# Designing a minibinder against a cyanobacterial pentapeptide repeat protein

A site made of loops rich in serine, threonine and charged residues poses an awkward chemical problem. Water already suits those groups, so a binder has to replace the hydrogen bonds it displaces while finding some nonpolar surface to cover. The target here was a pentapeptide repeat-containing protein from Cyanophyceae, possibly one domain of it, and the binder was a 72-residue helical miniprotein. All structures and outcomes below were computed, and none was tested at the bench.

Target: MQVEEMLKRYANGERDFSGANLSSANLEQANLTGINLKESNLSNANLSGACLLDADLSKSNLEGANLSYTSFHRANLRGANLMGAEMFDTTLSFVDFTQANLRNAKSFQVSPRSHDQGTVFENTIMPDGALETCYWV

Starting design: GRSEQKRILAEILAEVRAKARTPFEAYEAMKKKRYQQGMSEEVHSVVRAVFDEYDDLDEIFDQAAERLDELL

The predicted pose of the binder on its target:
Amino acid sequence: MQVEEMLKRYANGERDFSGANLSSANLEQANLTGINLKESNLSNANLSGACLLDADLSKSNLEGANLSYTSFHRANLRGANLMGAEMFDTTLSFVDFTQANLRNAKSFQVSPRSHDQGTVFENTIMPDGALETCYWV
Amino acid sequence: GRSEQKRILAEILAEVRAKARTPFEAYEAMKKKRYQQGMSEEVHSVVRAVFDEYDDLDEIFDQAAERLDELL
Repeated sequence: MQVEEMLKRYANGERDFSGANLSSANLEQANLTGINLKESNLSNANLSGACLLDADLSKSNLEGANLSYTSFHRANLRGANLMGAEMFDTTLSFVDFTQANLRNAKSFQVSPRSHDQGTVFENTIMPDGALETCYWV
Repeated sequence: GRSEQKRILAEILAEVRAKARTPFEAYEAMKKKRYQQGMSEEVHSVVRAVFDEYDDLDEIFDQAAERLDELL
């Protein structure tokens, strides 16, 4: 799928883009609030500064994606592959990382006080490769 | 330079402080504006640390203003 086509359809009110192939796509600063990208391929995509509030990214491939400054507030990342993703200054409040793979994710930081609370790690592979069986922020 | 960054950050802090009602709203607005202005990772890290350390909006903004002034 071409990025420009997806963004036009999103602007027209469409939200279901599950299974889309957006590998290496430039989505910098895109507003993708509430988008359904379940099972999509976003490997190596530039999502820096994007808004993915309430997005469904379950089982998506985000390997090597640039997610710096991205907001994932209330996003579903269950089963997502985030291997090697760049995650500097991401907002991760109320994110579901159940069964997600964060191995080698860069700059990953969860800040439990004011803006990253409510995030779930259940059977999640953490950036250092350790399996987190159950941890809620 | 640094004088311009100071001025821009002061304006951002004042604008966000006037509108934000929760730490979450404040942090998201601050993040977006700092990204759009091309602020350094050091500036982003200071702001994130303040939001991690304090729960009260007035304390958050007072501490952010103080630490960013010292940084720049």

Helices 2 and 3 of the binder faced the target. Each trial applied a set of substitutions to the running best, initially the starting design, and was compared with it. Target residues are identified as such, and all others belong to the binder.

Trial 1. Y27->L/E41->S/D52->P. On helix 2, Y27 hydrogen-bonded to target D89 and lay against target H115. On helix 3, E41 met target F88, and D52 bonded to target S111 and R113. Predicted affinity decreased sharply, and the binder could not be placed reliably. Leucine lacks tyrosine's hydroxyl and proline can distort a helix, so either could have contributed.

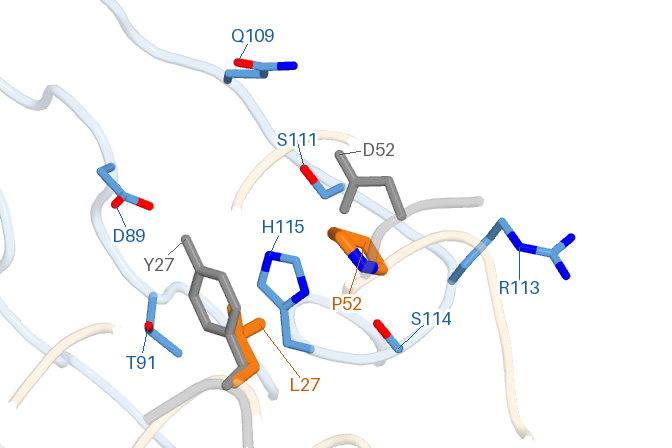
D52->P and Y27->L overlaid on the earlier pose near target D89, S111, R113 and H115, with old side chains gray, new ones orange and target residues blue. Throughout, dashed lines are the polar contacts of just the one model drawn; the discussion ignores those that don't recur across predictions.

Trial 2. M30->L/E41->R/D55->E. M30, on helix 2, had no consistent partner, E41 touched target F88, and D55, in the loop after helix 3, formed a salt bridge with target R113. Predicted affinity increased, making this the running best. R41 kept the ring contact and added a salt bridge to target E86, while E55 both paired with and leaned against target R113. L30 stayed out of the interface. A positive charge beside a target acid is a plausible explanation, though no substitution was tested alone.

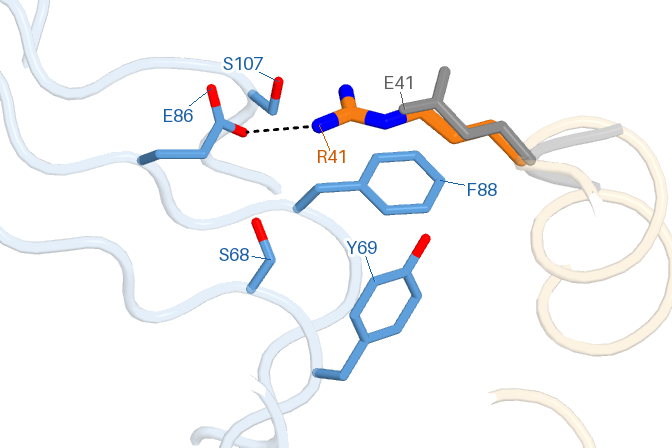
E41->R beside target E86 and F88.

Trial 3. K31->M/R34->K/Y35->W, all on helix 2. K31 lay against target Y69 and bonded to target T91 and the backbone of target T70 and D89. R34 paired with target D89. Y35 bonded to target E28 and S48 and covered target Q29, G49 and Y69. The result was a large decrease in predicted affinity, with no dependable pose. Losing the lysine amine and tyrosine hydroxyl probably mattered more than the charge-preserving swap at 34.

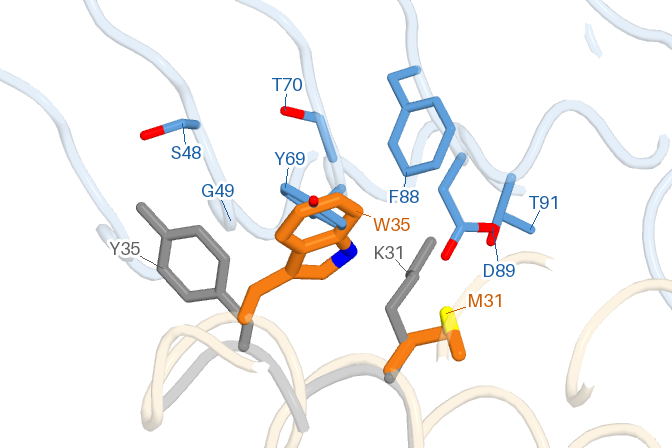
Y35->W and K31->M overlaid on the earlier pose near target S48, Y69, T70 and T91.

Trial 4. F24->E/F51->V/E55->D. F24, on helix 2, rested against target H73, the backbone of F51, on helix 3, bonded to target S114, and E55 paired with target R113. Predicted affinity decreased greatly, and the binding mode became uncertain. The starting design had accommodated D55, which casts more suspicion on the loss of the aromatic rings.

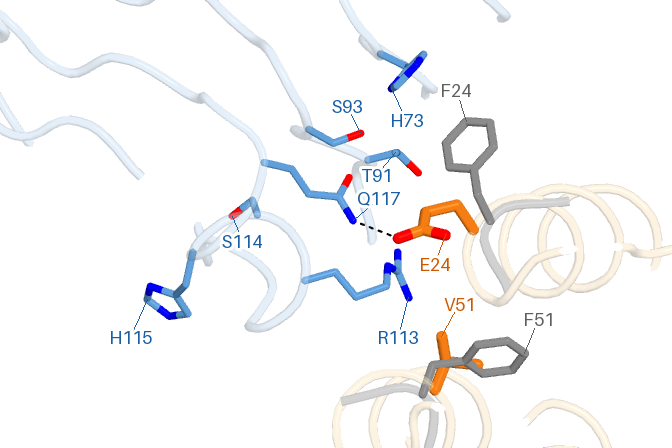
F24->E and F51->V near target H73, S114 and H115.

Trial 5. F24->H/E53->P/E55->M. F24 met target H73, E53 at the end of helix 3 grazed target R113, and E55 formed a salt bridge with that arginine. A steep decrease in predicted affinity followed, without a trustworthy pose. Histidine is more polar than phenylalanine, proline restricts the backbone and methionine has no charge, leaving several possible causes.

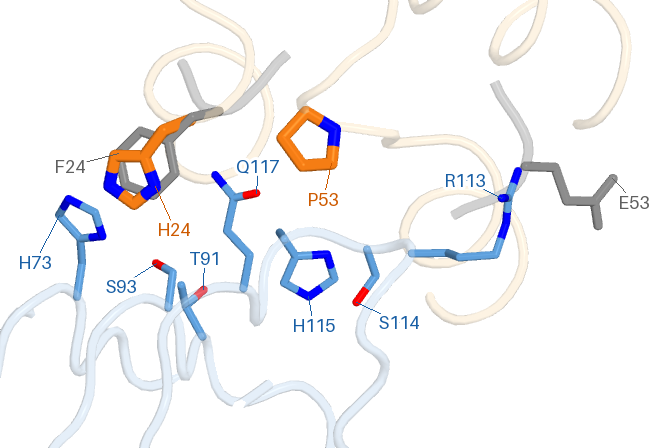
F24->H and E53->P near target H73 and R113.

Trial 6. Y27->A/E28->D/E53->D. Y27 engaged target D89 and H115, the binder's E28 on helix 2 bonded to target S71 and T91, and E53 brushed target R113. Predicted affinity decreased markedly. A27 still touched target H115 but lost the bond to target D89, and K31 lost its backbone partner at that same residue. D28 hardly reached target S71 and T91, suggesting that the right charge on a shorter side chain was not enough.

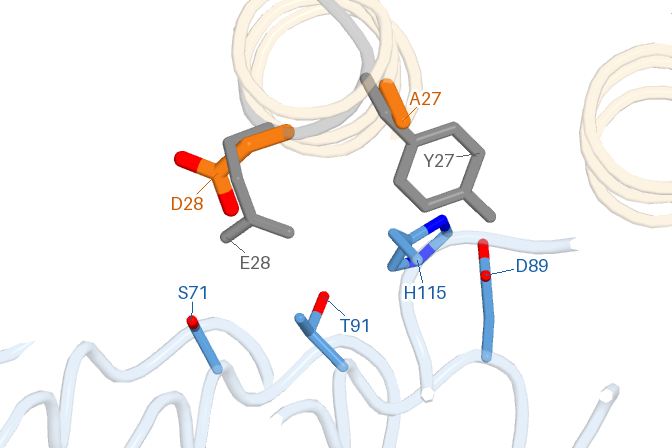
E28->D and Y27->A near target S71, D89, T91 and H115.

Trial 7. Y27->W/Q36->E/R48->N. Y27 contacted target D89 and H115, and Q36, on helix 2, bonded to target Q29. R48, on helix 3, formed salt bridges with target D89 and D116 amid hydrogen bonds to target T90, Q109, S111 and H115. Predicted affinity showed a large decrease, and no reliable complex emerged. Asparagine is probably too short for arginine's network, and it cannot offset the target's acids.

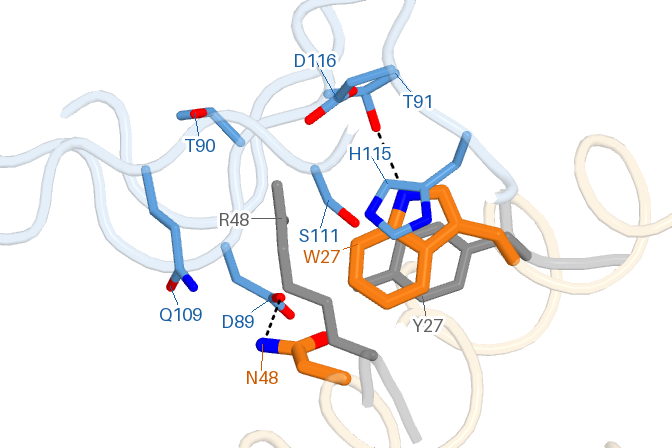
R48->N and Y27->W near target D89, H115 and D116.

Trial 8. Y27->T/Y35->W/Y54->Q. Y27 bonded to target D89 and Y35 to target E28 and S48, whereas Y54, in the loop, had no regular partner. Predicted affinity decreased strongly, leaving the pose in doubt. Threonine has a hydroxyl without tyrosine's reach, and tryptophan has a ring without the hydroxyl, so each may have supplied only part of what was needed.

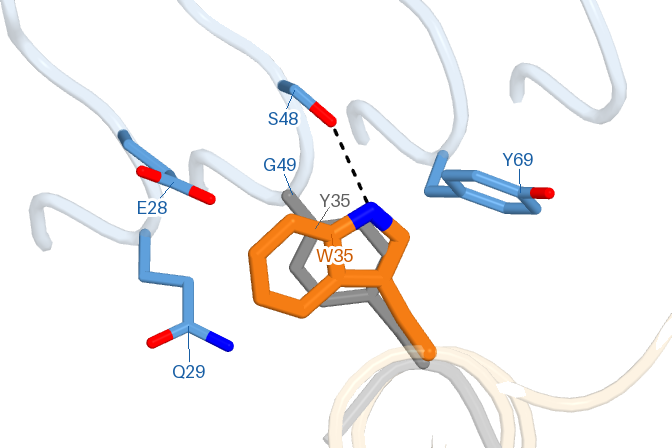
Y35->W near target E28, S48 and Y69.

Trial 9. F24->W/Q36->S/R48->E. F24 lay against target H73, Q36 bonded to target Q29, and R48 linked target D89 and D116. This set brought a major decrease in predicted affinity and no convincing placement. A glutamate between those aspartates would be expected to repel both, though the other substitutions may have added to the loss.

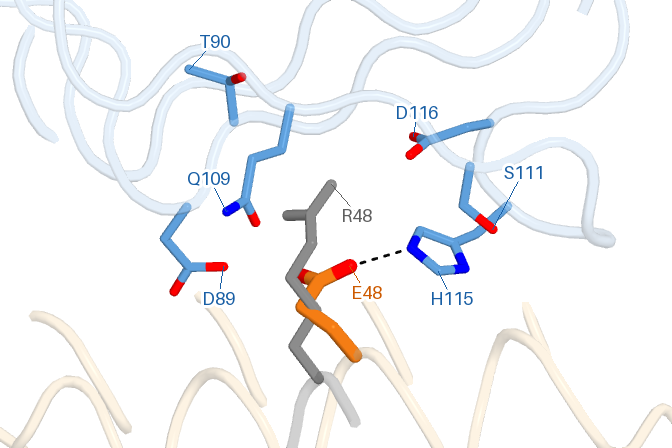
R48->E near target D89 and D116.

Trial 10. P23->M/K31->P/E55->K. P23, on helix 2, skimmed target S114, K31 bonded to target T70, D89 and T91, and E55 paired with target R113. Predicted affinity decreased steeply, with the binder's position unresolved. Proline removes the amine and probably disturbs helix 2, while K55 would present a like charge to the target arginine.

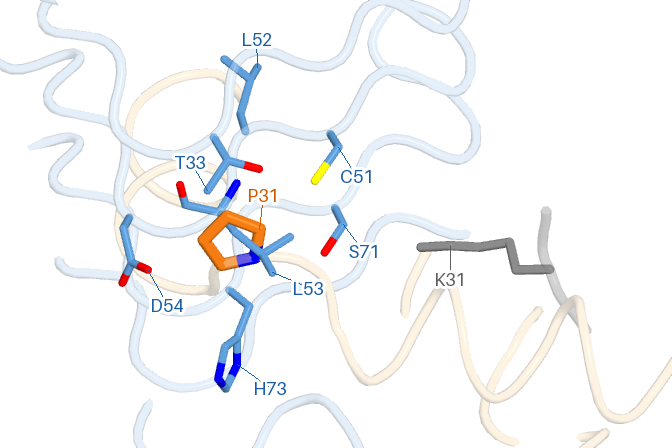
K31->P overlaid on the earlier pose, with target L53, D54, S71 and H73.

Trial 11. Q36->M/R41->E/F51->I. Q36 bonded to target Q29, R41 engaged target E86 and F88, and the F51 backbone bonded to target S114. The decrease in predicted affinity was large, and no pose could be trusted. Glutamate at 41 cannot pair with target E86, but the starting design docked with it, so the other substitutions probably contributed.

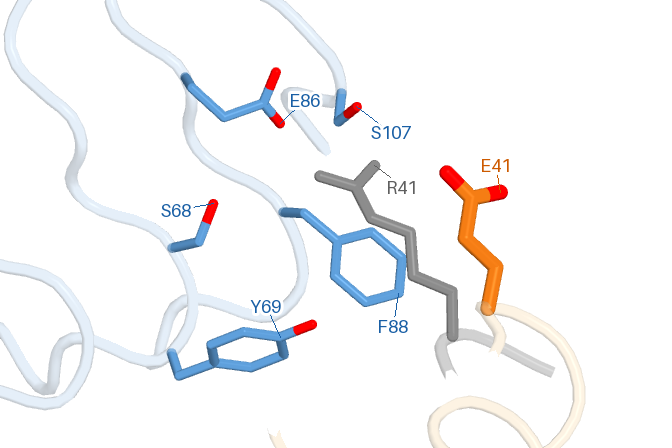
R41->E beside target E86 and F88.

Trial 12. K31->M/E53->G/E55->P. K31 donated hydrogen bonds to target T70, D89 and T91, E53 lightly touched target R113, and E55 paired with it. Predicted affinity decreased by a wide margin, without a well-defined complex. As in trial 3, methionine offered length but no donor. Glycine and proline may also have reshaped the end of helix 3.

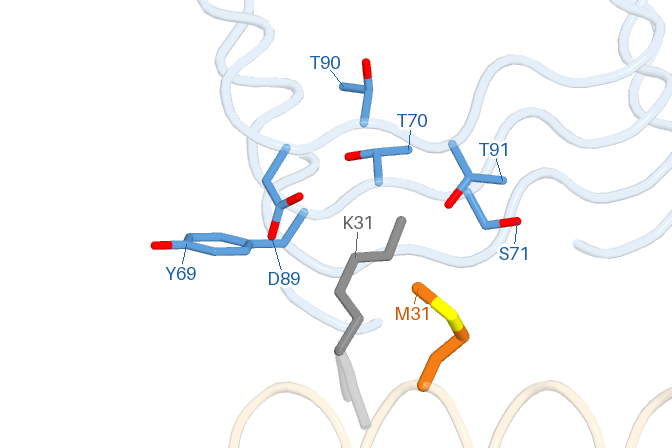
K31->M near target Y69, T70, D89 and T91.

Trial 13. R34->M/A49->S/D62->E. R34 formed a salt bridge with target D89, while A49 on helix 3 and D62 on helix 4 had no lasting target contacts. Predicted affinity increased greatly, and this became the running best. None of the new side chains engaged the target consistently. Instead, F51 settled against target H115 and moved its backbone bond there from target S114, D52 gained a bond to target H115, and R48 lost one to target S111. The contacts do not reveal which substitution helped, but the salt bridge at 34 was evidently dispensable in this combination.

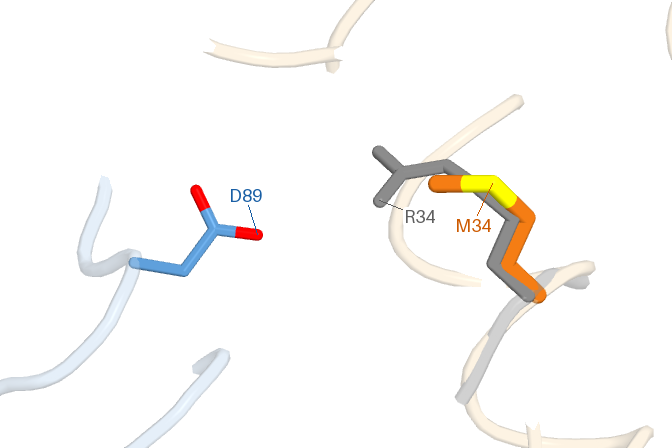
R34->M near target D89.

Trial 14. K31->F/R41->V/E53->D. K31 bonded to target T70, D89 and T91, R41 paired with target E86, and the E53 backbone bonded to target R113. Predicted affinity decreased heavily, and the docking was unreliable. Replacing positive side chains with hydrophobic ones probably left acidic and polar target groups without partners.

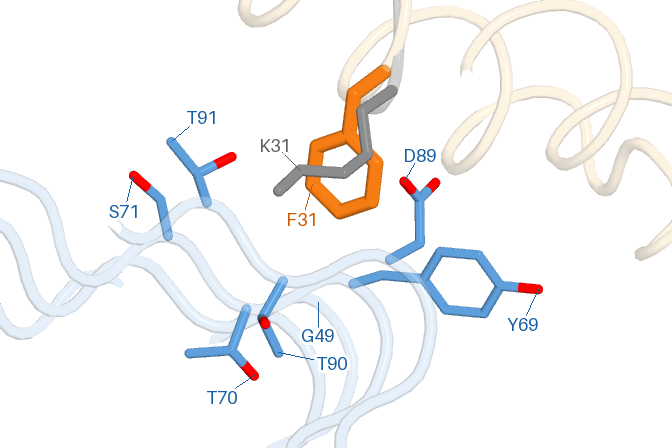
K31->F near target Y69, T70, D89 and T91.

Trial 15. E28->L/D52->N/E55->Y. The binder's E28 bonded to target S71 and T91, D52 to target Q109, S111, H115 and R113, and E55 by now to target S114. Predicted affinity underwent a large decrease. L28 merely rested against target T91, N52 kept only its backbone bond to target R113, and Y55 turned to that arginine. Some contacts appeared elsewhere, including F24 against target T91, but apparently did not make up for the lost carboxylate bonds.

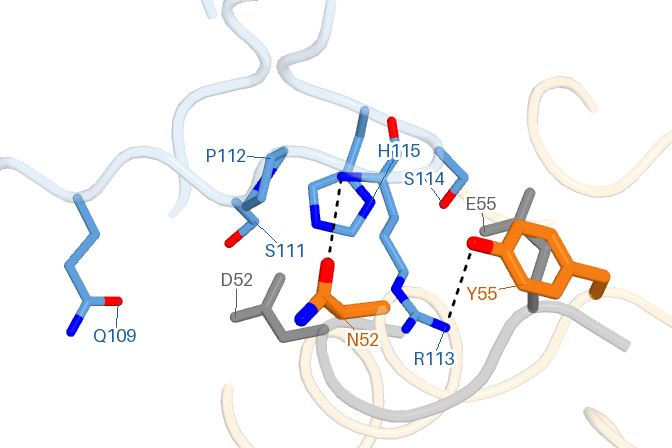
D52->N and E55->Y near target Q109, S111, R113, S114 and H115.

Trial 16. P23->L/Y35->H/E55->H. P23 grazed target S114 and H115, Y35 spanned the patch from target E28 to Y69, and E55 bonded to target S114. Predicted affinity decreased drastically, and no credible pose was found. Histidine, like tryptophan, may be unable to put a polar group where the Y35 hydroxyl sat.

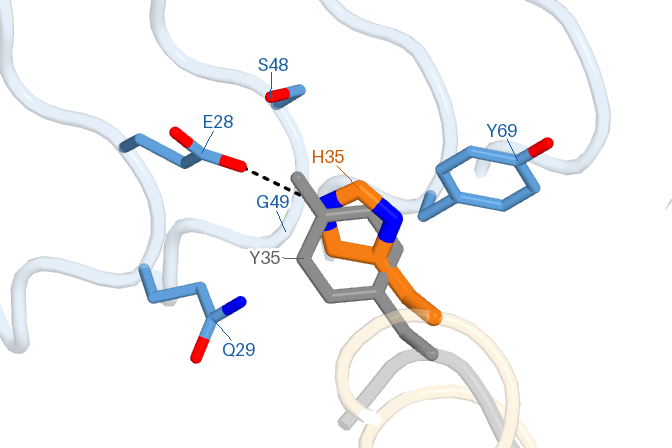
Y35->H near target E28, S48 and Y69.

Trial 17. F24->M/E53->D/Y54->F. F24 lay against target H73 and H115, the E53 backbone bonded to target R113, and Y54 brushed that arginine. There was a large decrease in predicted affinity. M24 kept only target H73, D53 lost its backbone bond, and F54 remained marginal. Although E55 regained its salt bridge to target R113, F51 lost its hold on target H115 and R48 no longer lay against it. Phenylalanine at 24 may help organize the contacts around that histidine.

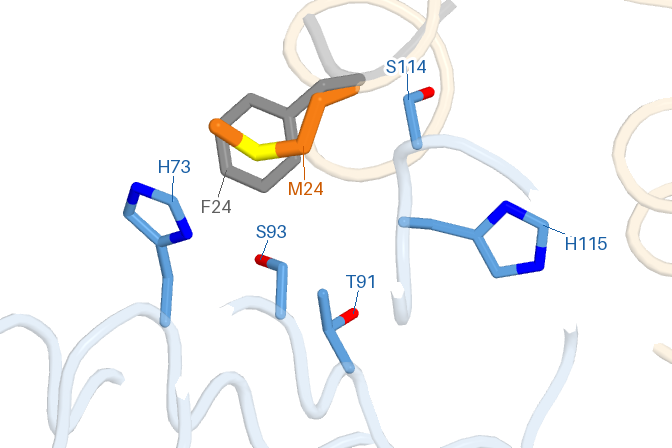
F24->M near target H73 and H115.

Trial 18. E28->L/K31->N/E55->D. The binder's E28 and K31 shared target T91 as a hydrogen-bond partner, and E55 bonded to target S114. Predicted affinity decreased substantially, with no secure placement. Leucine cannot make the bonds of glutamate and asparagine is shorter than lysine, so target T91 may have lost both partners.

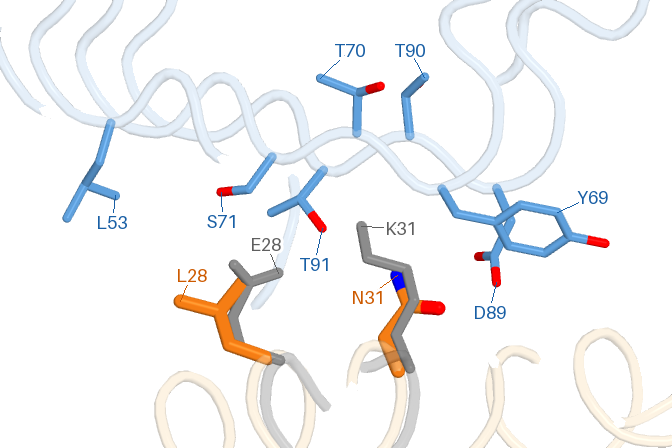
K31->N and E28->L near target T70, S71, D89 and T91.

Trial 19. P23->S/F24->N/K31->N. P23 skimmed target S114 and H115, F24 covered target H73 and H115, and K31 engaged target Y69, T70, D89 and T91. Predicted affinity decreased sharply. S23 remained peripheral, N24 lost target H73, and N31 retained only the bond to the backbone of target D89. R48 gained hydrogen bonds, but the binder's E28 lost its bond to target T91. The smaller side chains probably could not span the same surface.

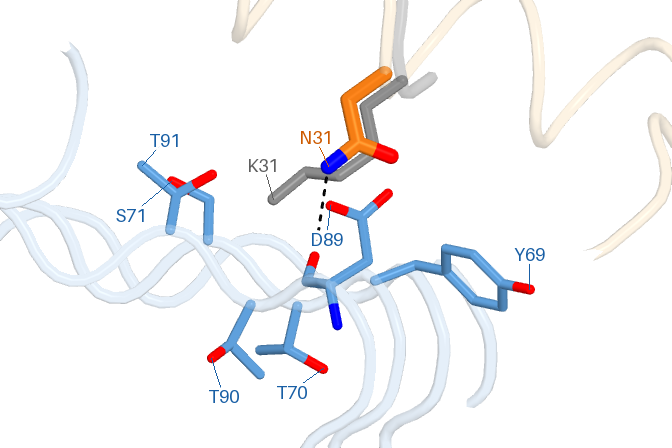
K31->N near target Y69, T70, D89 and T91.

The best design overall came from trial 13 and carried M30->L/R34->M/E41->R/A49->S/D55->E/D62->E. Its interface was modelled with confidence, and its predicted affinity showed a large increase over the start.

Final design: GRSEQKRILAEILAEVRAKARTPFEAYEALKKKMYQQGMSREVHSVVRSVFDEYEDLDEIFEQAAERLDELL

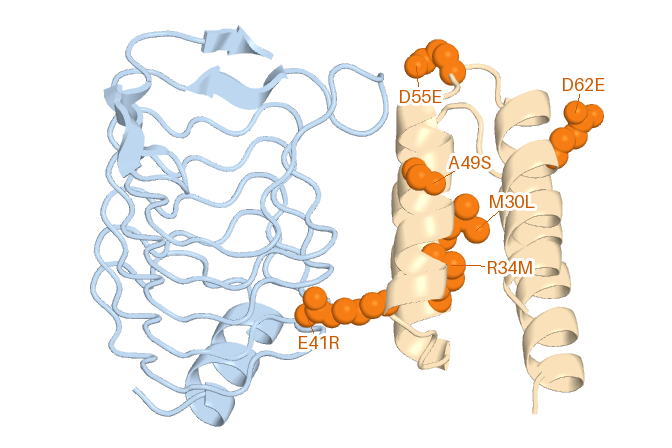
The whole final complex, with the target pale blue, the binder pale orange and side chains that differ from the start as orange spheres.

Because substitutions always came in groups, the preferences at individual positions remain inferences. The predictions favor long, positive side chains facing the target's acids and backbone carbonyls: K31 at target T70, D89 and T91, R48 between target D89 and D116, and R41 beside target E86 and F88. They favor carboxylates at the target's polar groups, with the binder's E28 reaching target S71 and T91, D52 at target Q109, S111 and H115, and E55 near target S114.

The preferred rings were phenylalanines at 24 and 51 against the target's histidines, and tyrosines at 27 and 35, which combined surface contact with hydrogen bonding. Position 34 did not need its charge. The predictions argue against shortening the polar side chains that carry the interface or making them hydrophobic, reversing their charges, exchanging these rings for other aromatics, and introducing prolines into the contact helices.